# Reshaping a minibinder's interface with a phage protein

The surface that this binder covered on its target, a phage protein, combined a largely nonpolar helical patch with short strands and an acidic loop beside them.

Target sequence: MFGFFRKKARPLDVAQEVQAEFVERVTAAAADFVAALPAELAAQMDFSPASLAGLDAVAERVRRGELALTPMQRVGMATYLYEVARRRHGGQYAVIDNDDPVVLVCGQPGVEVCLGAIGRIERLLDGRKIPMPTRLYAEFDSAIAAGLPKILR

Starting sequence of the 84-residue minibinder: MSKLTKEQKEKIKKAMEKSPKKAAEAVIEIYEEIGPEKDENDEDELEPDMKLPQAIAILLELKKMGYKPDEANRNINRFKLKKQ

This is the structural model for those sequences.
Amino acid sequence: MFGFFRKKARPLDVAQEVQAEFVERVTAAAADFVAALPAELAAQMDFSPASLAGLDAVAERVRRGELALTPMQRVGMATYLYEVARRRHGGQYAVIDNDDPVVLVCGQPGVEVCLGAIGRIERLLDGRKIPMPTRLYAEFDSAIAAGLPKILR
Amino acid sequence: MSKLTKEQKEKIKKAMEKSPKKAAEAVIEIYEEIGPEKDENDEDELEPDMKLPQAIAILLELKKMGYKPDEANRNINRFKLKKQ
Repeated sequence: MFGFFRKKARPLDVAQEVQAEFVERVTAAAADFVAALPAELAAQMDFSPASLAGLDAVAERVRRGELALTPMQRVGMATYLYEVARRRHGGQYAVIDNDDPVVLVCGQPGVEVCLGAIGRIERLLDGRKIPMPTRLYAEFDSAIAAGLPKILR
Repeated sequence: MSKLTKEQKEKIKKAMEKSPKKAAEAVIEIYEEIGPEKDENDEDELEPDMKLPQAIAILLELKKMGYKPDEANRNINRFKLKKQ
């Protein structure tokens, strides 16, 4: 499990300017996703934890065939969840070679909590019976508060 | 500096206008032309000016096709591949 943070992809080995640039790219993807939503959903998407109810609503409409997202917008949905989490808890992005090309790593060394939202959102939108984005965030939030190392995807 | 020519980068970008799947197919075709020994230039290579969601969407399609990024890949816009 903790082989997840291999030397080459560990966030602690990444220069600070690379992280800041990467955060800008993640934020831009999330903003583009919000801009593509119907106005009534977009209006609540302010990057707060409370706004994640909007992601649950998006997921419900996509699964019912009432809203279509392009592949890029699906990624943007995951980056929105990442930015809500990062703005709440801080953390660093890491690039890895598993089902989540980008993950968010929060917490202190030895008690890091890793969030993998890209694969989770893809599976959710593809119809898998798995918990909604608000549940994933609540587990992430709880794991950080408890100081329990965990990988959530 | 880069193993990808300007034309190869444009080919990927044009394929992306159709779909991430088409872009992934173009990536595979190009990398089959390059061959494995020409991967020595894969560090810090400049890719097309892709937005992050485009790059990730291509990577997800490549994974569906049975390819994965090289474990040493630190640049999300670079598609060094291994077939699994």

The binder's third helix lay across target residues Phe22, Val26, Met72, Val75 and Ile118, while a later binder loop reached toward Val95 and Asp97. Every structure and outcome here reflects a computational prediction, not a laboratory measurement. Each variant was compared with the parent sequence, meaning the best design up to that point.

## The acidic loop and the helical patch

Variant A55V/E71W was annotated as affinity-enhancing in the prediction. Binder Glu71 had sat against target Asp97, placing two negative charges together. Trp71 removed that pairing and spread its ring over target Val95, Ile96, Asp97 and Pro101. In the third helix, Val55 grazed target Arg25, where alanine had made no stable contact, and binder Leu59 now met target Pro101. Charge relief and broader packing plausibly helped, although the two changes were not tested apart. This variant became the parent sequence.

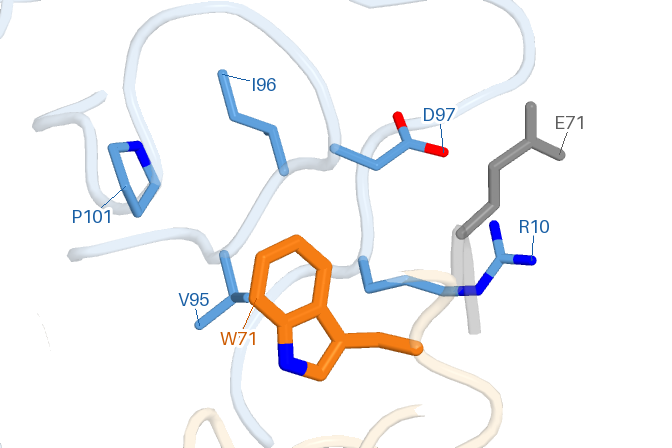
E71W beside target Val95, Ile96, Asp97 and Pro101, with the old side chain gray, the new one orange and target residues blue. Only one of the repeated predictions is pictured each time, with dashes for its possible hydrogen bonds; the discussion ignores those that don't recur across predictions.

M50Q with L52M likely disfavored complex formation, and by a wide margin. Binder Met50 had hydrogen-bonded through its backbone to target Arg25, and Leu52 had nestled against target Phe22, Arg25 and Val26. The variant could not be placed reliably on the target. Glutamine retains the backbone groups and methionine is still nonpolar, so side-chain shape may have mattered here. Neither change was kept.

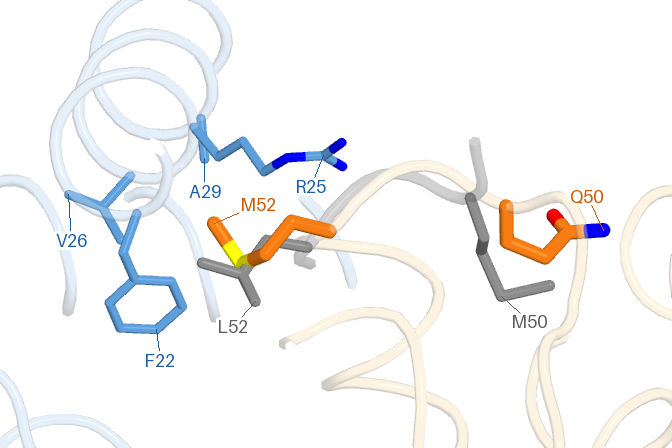
M50Q and L52M near target Phe22, Arg25, Val26 and Ala29.

On a quick pass, K63H with W71K seemed to hurt predicted binding badly. Binder Lys63 had formed a salt bridge with target Asp99 in the parent sequence, and Trp71 had covered the stretch from Val95 to Asp97. No dependable binding mode emerged. Histidine is mostly uncharged, and a flexible lysine probably could not replace the broad tryptophan ring, even beside an aspartate. The pair was dropped.

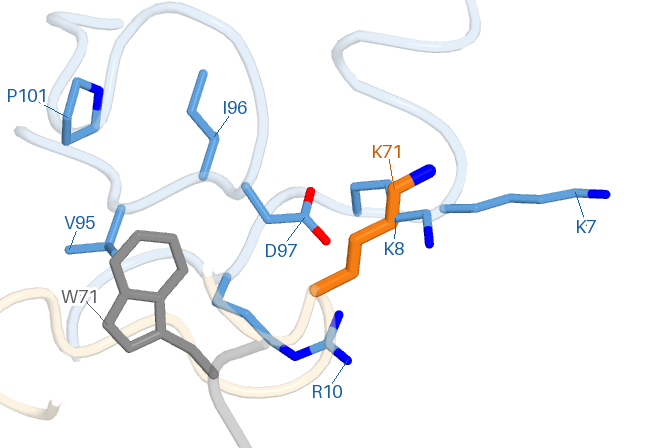
W71K overlaid on the parent's pose, near target Val95, Ile96, Asp97 and Pro101.

When the binder carried R74L and I76V, its predicted affinity held roughly steady. In the binder's loop, Arg74 had leaned on target Leu12, whereas Leu74 reached Val18, Phe22, Tyr93 and Ala94. The shorter Val76 gave up isoleucine's contacts with target Phe22 and Val95 and only brushed Val102. Binder Lys63 traded its Asp99 salt bridge for a hydrogen bond to that residue's backbone, while Leu59 lost target Pro101 and Trp71 lost Ile96. Gains and losses may have canceled, and the parent sequence stayed.

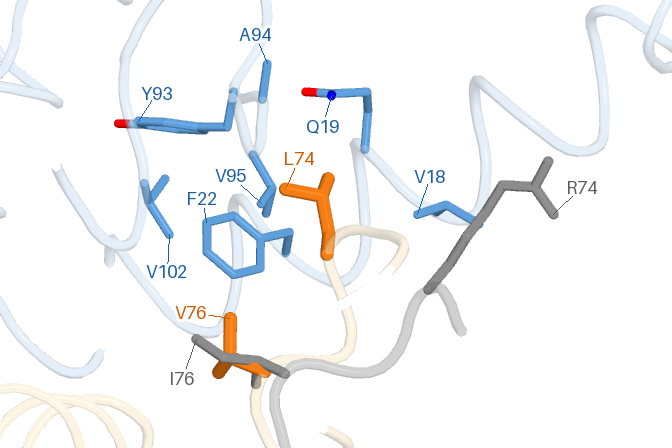
R74L and I76V among target Val18, Phe22, Tyr93, Ala94, Val95 and Val102.

The P53W and W71G changes severely compromised modeled affinity. Binder Pro53, near the start of the third helix, had fitted against target Ala29, Met72 and Val75. Tryptophan may have been too bulky there, while glycine at 71 removed the side chain that had covered target Val95 and its neighbors. The complex was left without a convincing arrangement, and the variant was discarded.

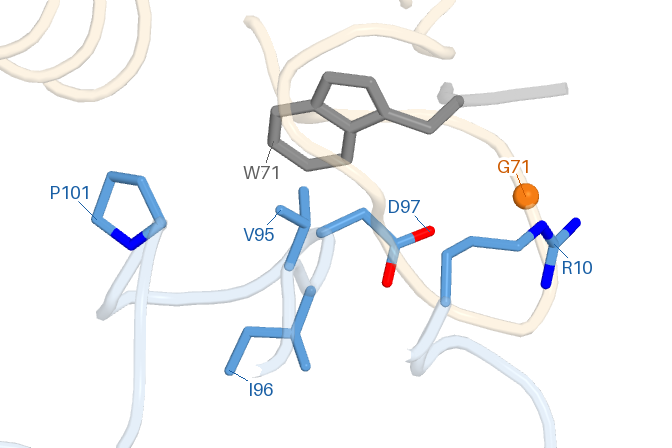
W71G overlaid on the parent's pose, near target Val95, Ile96, Asp97 and Pro101.

Variant L52A/I76T was predicted to be strongly affinity-lowering, with no trustworthy placement on the target. Binder Leu52 and Ile76 had both touched target Phe22, one from the helix and one from the loop. Alanine shortened the first and threonine made the second smaller and more polar, probably stripping nonpolar cover from that ring. The parent sequence was retained.

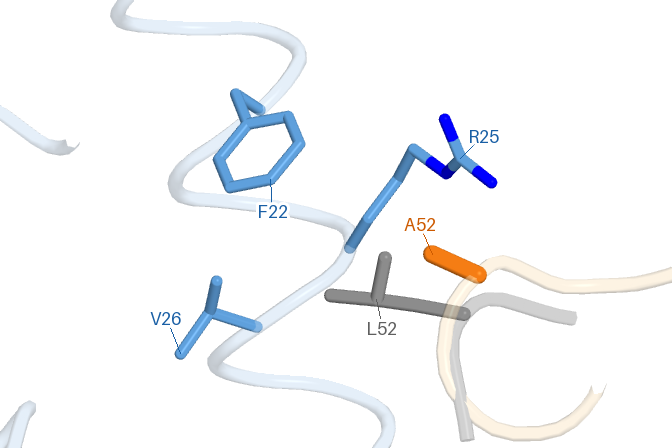
L52A overlaid on the parent's pose, beside target Phe22, Arg25 and Val26.

K63H with W71I likely disfavored complex formation. Binder His63 rested on target Asn98 and Asp99 without lysine's salt bridge, and Ile71 kept only Val95 from tryptophan's wider footprint. The variant was not kept, but it fared better than K63H/W71K, which differed only at 71. That comparison suggested that this site preferred a nonpolar side chain to a positive one.

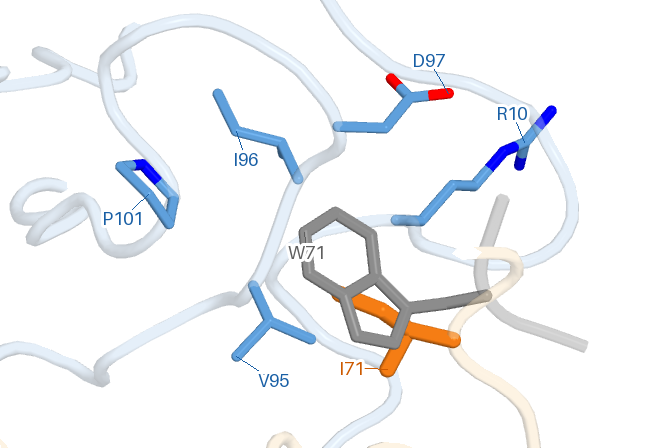
W71I near target Val95, Ile96, Asp97 and Pro101.

## Around target Pro101 and Ile118

A first look at L60R with K63Y suggested weaker predicted binding. In the third helix, Leu60 had lain against target Pro101 and Ile118. Arg60 instead formed a salt bridge with target Glu122 and a hydrogen bond to the Asp99 backbone, while Tyr63 touched Asn98 and Asp99 without a charge pair. The binder shifted: its Asn75 gained target Val18, but its Met16, Pro20 and Ile56 lost Met72, Pro71 and Val75, respectively. The new polar bonds apparently did not repay the lost packing, and the variant was set aside.

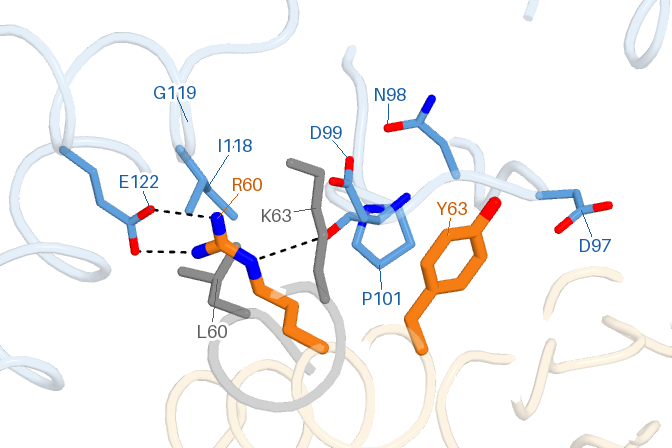
L60R and K63Y near target Asn98, Asp99, Pro101, Ile118 and Glu122.

With M50E and L60Y in the binder, expected affinity fell sharply and no reliable complex formed in the prediction. Tyrosine may have fitted poorly where binder Leu60 had met target Pro101 and Ile118. Glu50 added a negative charge near target Arg25, but the original bond there had come from the backbone and needed no such charge. Both changes were rejected.

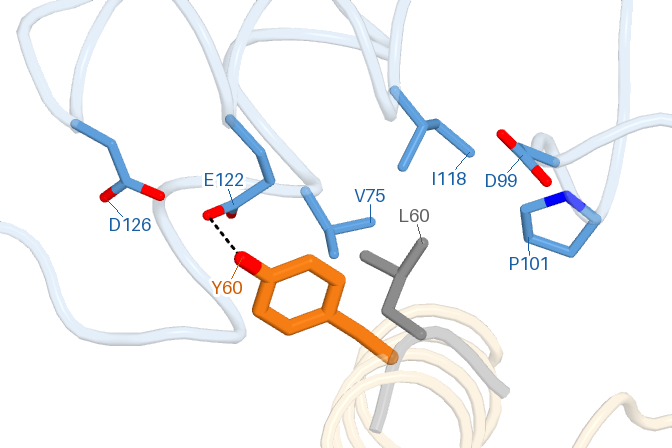
L60Y near target Asp99, Pro101, Ile118 and Glu122.

The L59E and R74H changes greatly compromised predicted affinity, leaving the binder's position uncertain. Binder Leu59 had touched target Pro101, and Arg74 had touched Leu12. Glutamate put a charge at a nonpolar contact close to the acidic loop, a plausible cause, though histidine's share was unknown. Neither was carried forward.

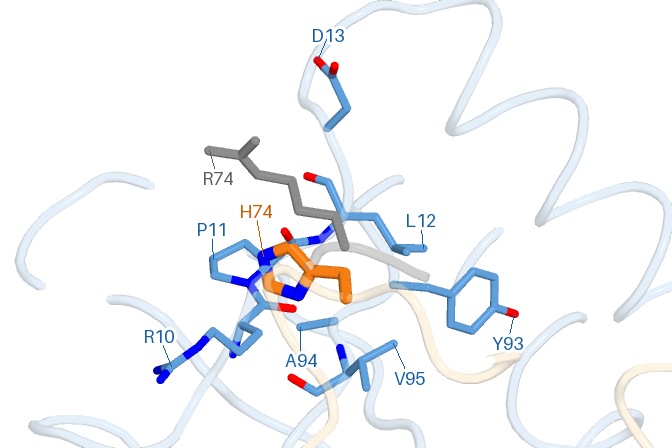
R74H overlaid on the parent's pose, near target Leu12, Asp13, Tyr93 and Val95.

## The helical patch and its margins

Variant L52H/I56T was annotated as heavily affinity-lowering in the modeling. Binder Leu52 had covered target Phe22 and Val26, and Ile56, one helical turn away, had met Val75, Val102 and Ile118. Both replacements brought polar groups to this greasy surface, where shedding water was probably costly. No credible docking resulted, and the parent sequence stood.

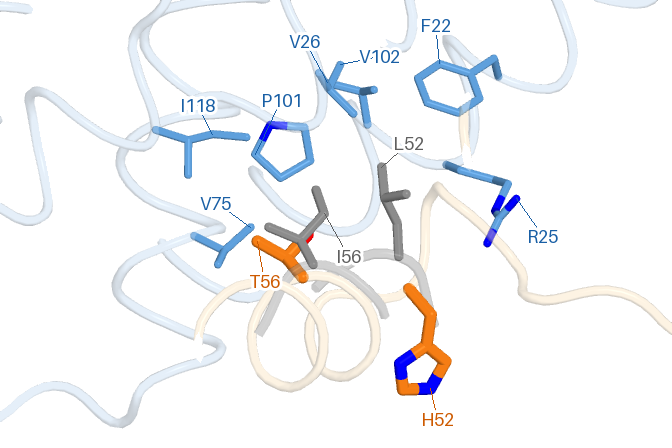
L52H and I56T overlaid on the parent's pose, near target Phe22, Val26, Val75, Val102 and Ile118.

V55D with R74Y likely disfavored complex formation to a large degree, giving no well-defined complex. Binder Val55 had only skimmed target Arg25, and Arg74 had rested on Leu12. These modest contacts explained little. Aspartate may have destabilized the binder's helix despite the nearby target arginine, or tyrosine may have crowded the loop. The pair was not kept.

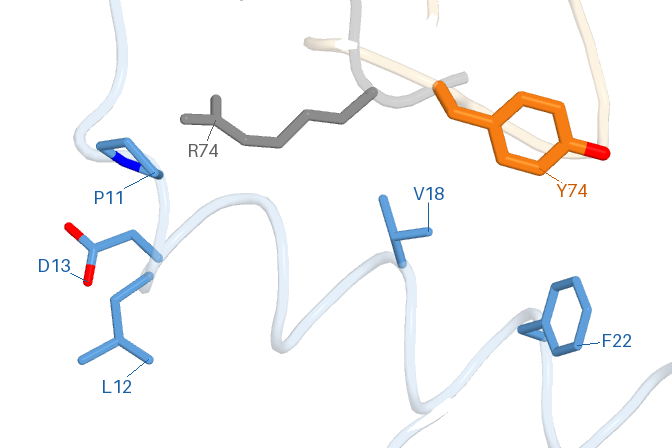
R74Y near target Leu12, Asp13, Val18 and Phe22.

A quick pass on D44V with P69V indicated improved predicted binding. Binder position 44, in a loop, made no lasting target contact as either aspartate or valine. Pro69, in a binder strand, had lightly touched target Asp97, and Val69 made no stable contact. The contacts did not explain the gain. An effect on the binder's own conformation was possible, since valine suits strands better than proline does. This variant became the parent sequence.

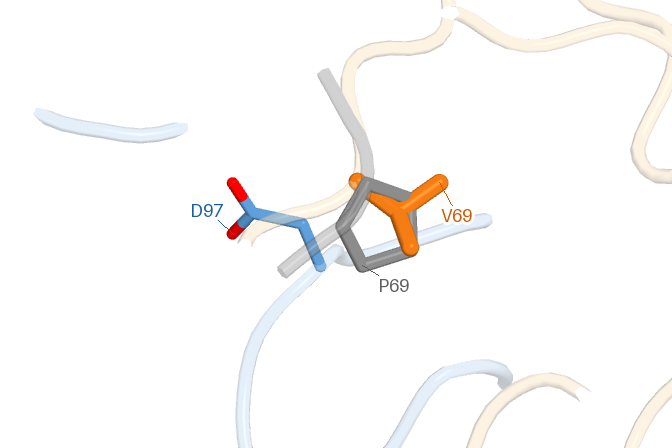
P69V near target Asp97.

Once the binder carried L52Y and R74E, its computed affinity dropped steeply. Tyrosine put a large ring where binder Leu52 had fitted against target Phe22, Arg25 and Val26. Glutamate reversed the charge of Arg74, which in this parent sequence lightly touched target Leu12, Asp13 and Val14. Crowding or repulsion from Asp13 could explain why no clear binding mode appeared. The variant was dropped.

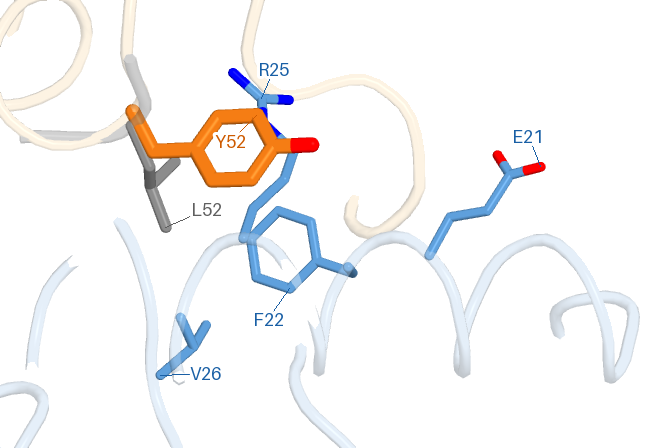
L52Y overlaid on the parent's pose, beside target Phe22, Arg25 and Val26.

The K51L and A57K changes deeply compromised predicted affinity, and the binder found no dependable position. Leucine could not preserve binder Lys51's salt bridge with target Asp32. Lysine at 57 placed a long, charged chain where alanine had just reached target Pro71, Met72 and Val75. Either could have been responsible, and neither was retained.

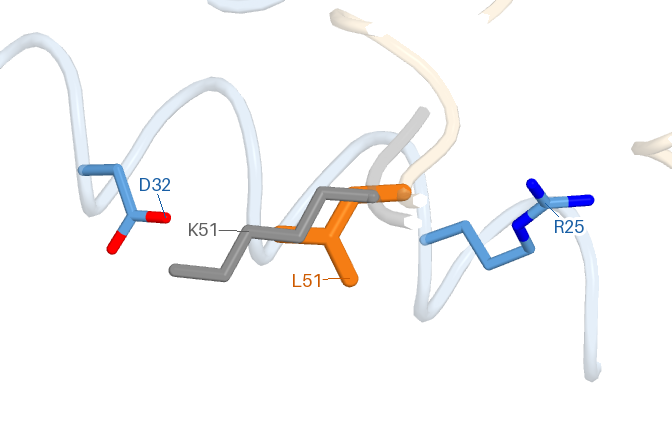
K51L overlaid on the parent's pose, near target Arg25 and Asp32.

## Around target Met72

Variant M16Y/P53I was classed as strongly affinity-lowering in the prediction. Binder Met16, from the first helix, and Pro53 had both contacted target Met72. A rigid ring at 16 and a branched side chain at 53 may have disrupted their shared fit, although the prediction was too uncertain to show how. The parent sequence remained.

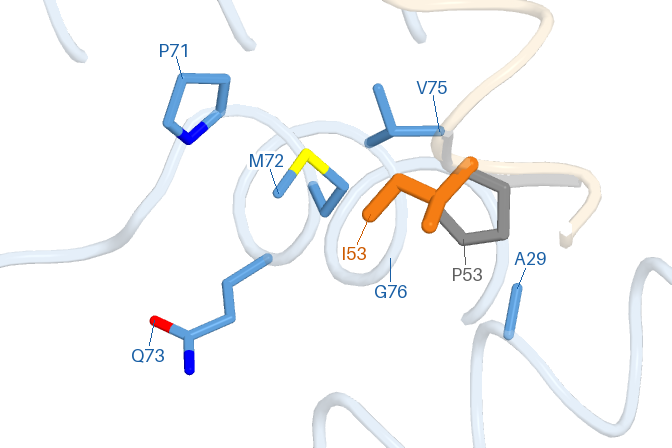
P53I overlaid on the parent's pose, near target Ala29, Met72 and Val75.

P53E with R74I likely left complex formation about unaffected. Binder Glu53 kept proline's contacts with target Ala29, Met72 and Val75, presumably through its methylene groups, but brought a negative charge close to Asp32. Ile74 settled on target Val14, which arginine had only grazed, and binder Ala57 sat more firmly on Met72. The added packing may have offset the repulsion. The changes were not adopted.

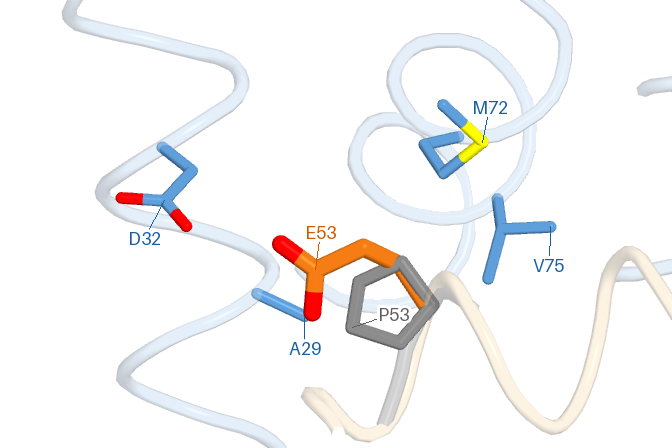
P53E near target Ala29, Asp32, Met72 and Val75.

A quick pass on P53E with R74V suggested little change in predicted binding. Binder Glu53 again kept proline's contacts while approaching target Asp32. Val74 lay against target Leu12, and binder Ala57 and Leu60 gained contacts with Met72 and Glu122, respectively. Valine and isoleucine thus seemed interchangeable at 74, and proline was not essential at 53. The parent sequence was kept.

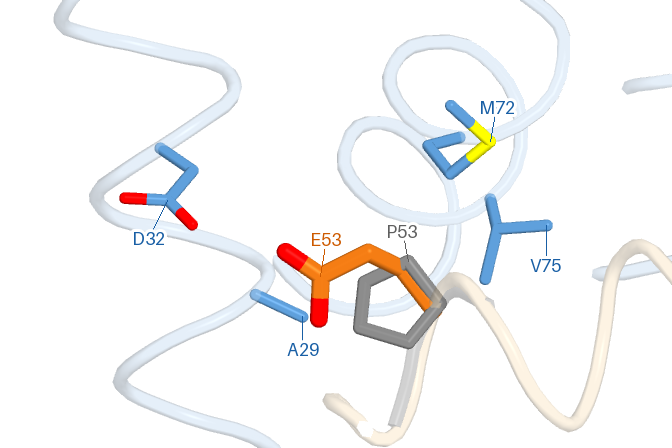
P53E beside target Ala29, Asp32, Met72 and Val75.

## The interface as a whole

The best design carried D44V, A55V, P69V and E71W. It was predicted to bind far better than the starting design, with a confidently modeled interface.

Final sequence: MSKLTKEQKEKIKKAMEKSPKKAAEAVIEIYEEIGPEKDENDEVELEPDMKLPQVIAILLELKKMGYKVDWANRNINRFKLKKQ

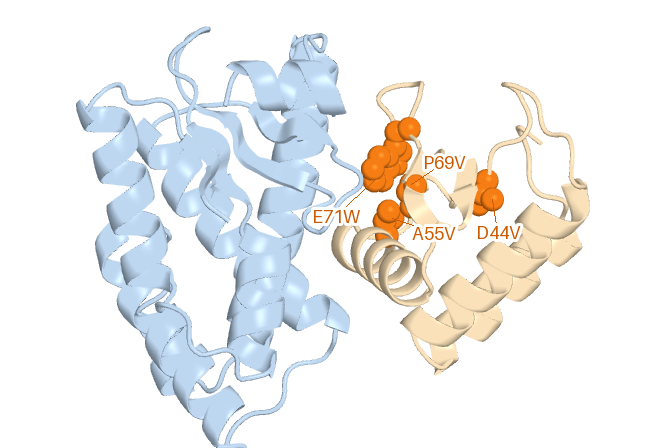
The final complex, with the target pale blue, the binder pale orange and side chains that differ from the start as orange spheres.

Because changes came in pairs, the preferences at single positions remained inferences. The predictions favored a nonpolar core of binder Leu52, Ile56, Leu59 and Leu60 against target Phe22, Val26, Val75, Pro101 and Ile118, with Met16, Pro20 and Pro53 covering the area around target Pro71 and Met72. They also favored a broad aromatic side chain at binder 71 over target Val95 to Asp97, with Ile76 on Phe22 and Val95, and the valine pair at 44 and 69 away from the target.

At the rim, the favored design kept binder Lys51 paired with target Asp32, Lys63 beside Asn98 and Asp99, and hydrogen bonds from Asn77 and the Met50 backbone to target Arg25. Binder position 74 tolerated aliphatic side chains, and 53 tolerated glutamate, without net gain. The predictions argued against replacing Leu52, putting polar or oversized side chains in the nonpolar core, and placing an acid, a lysine or a smaller side chain at 71.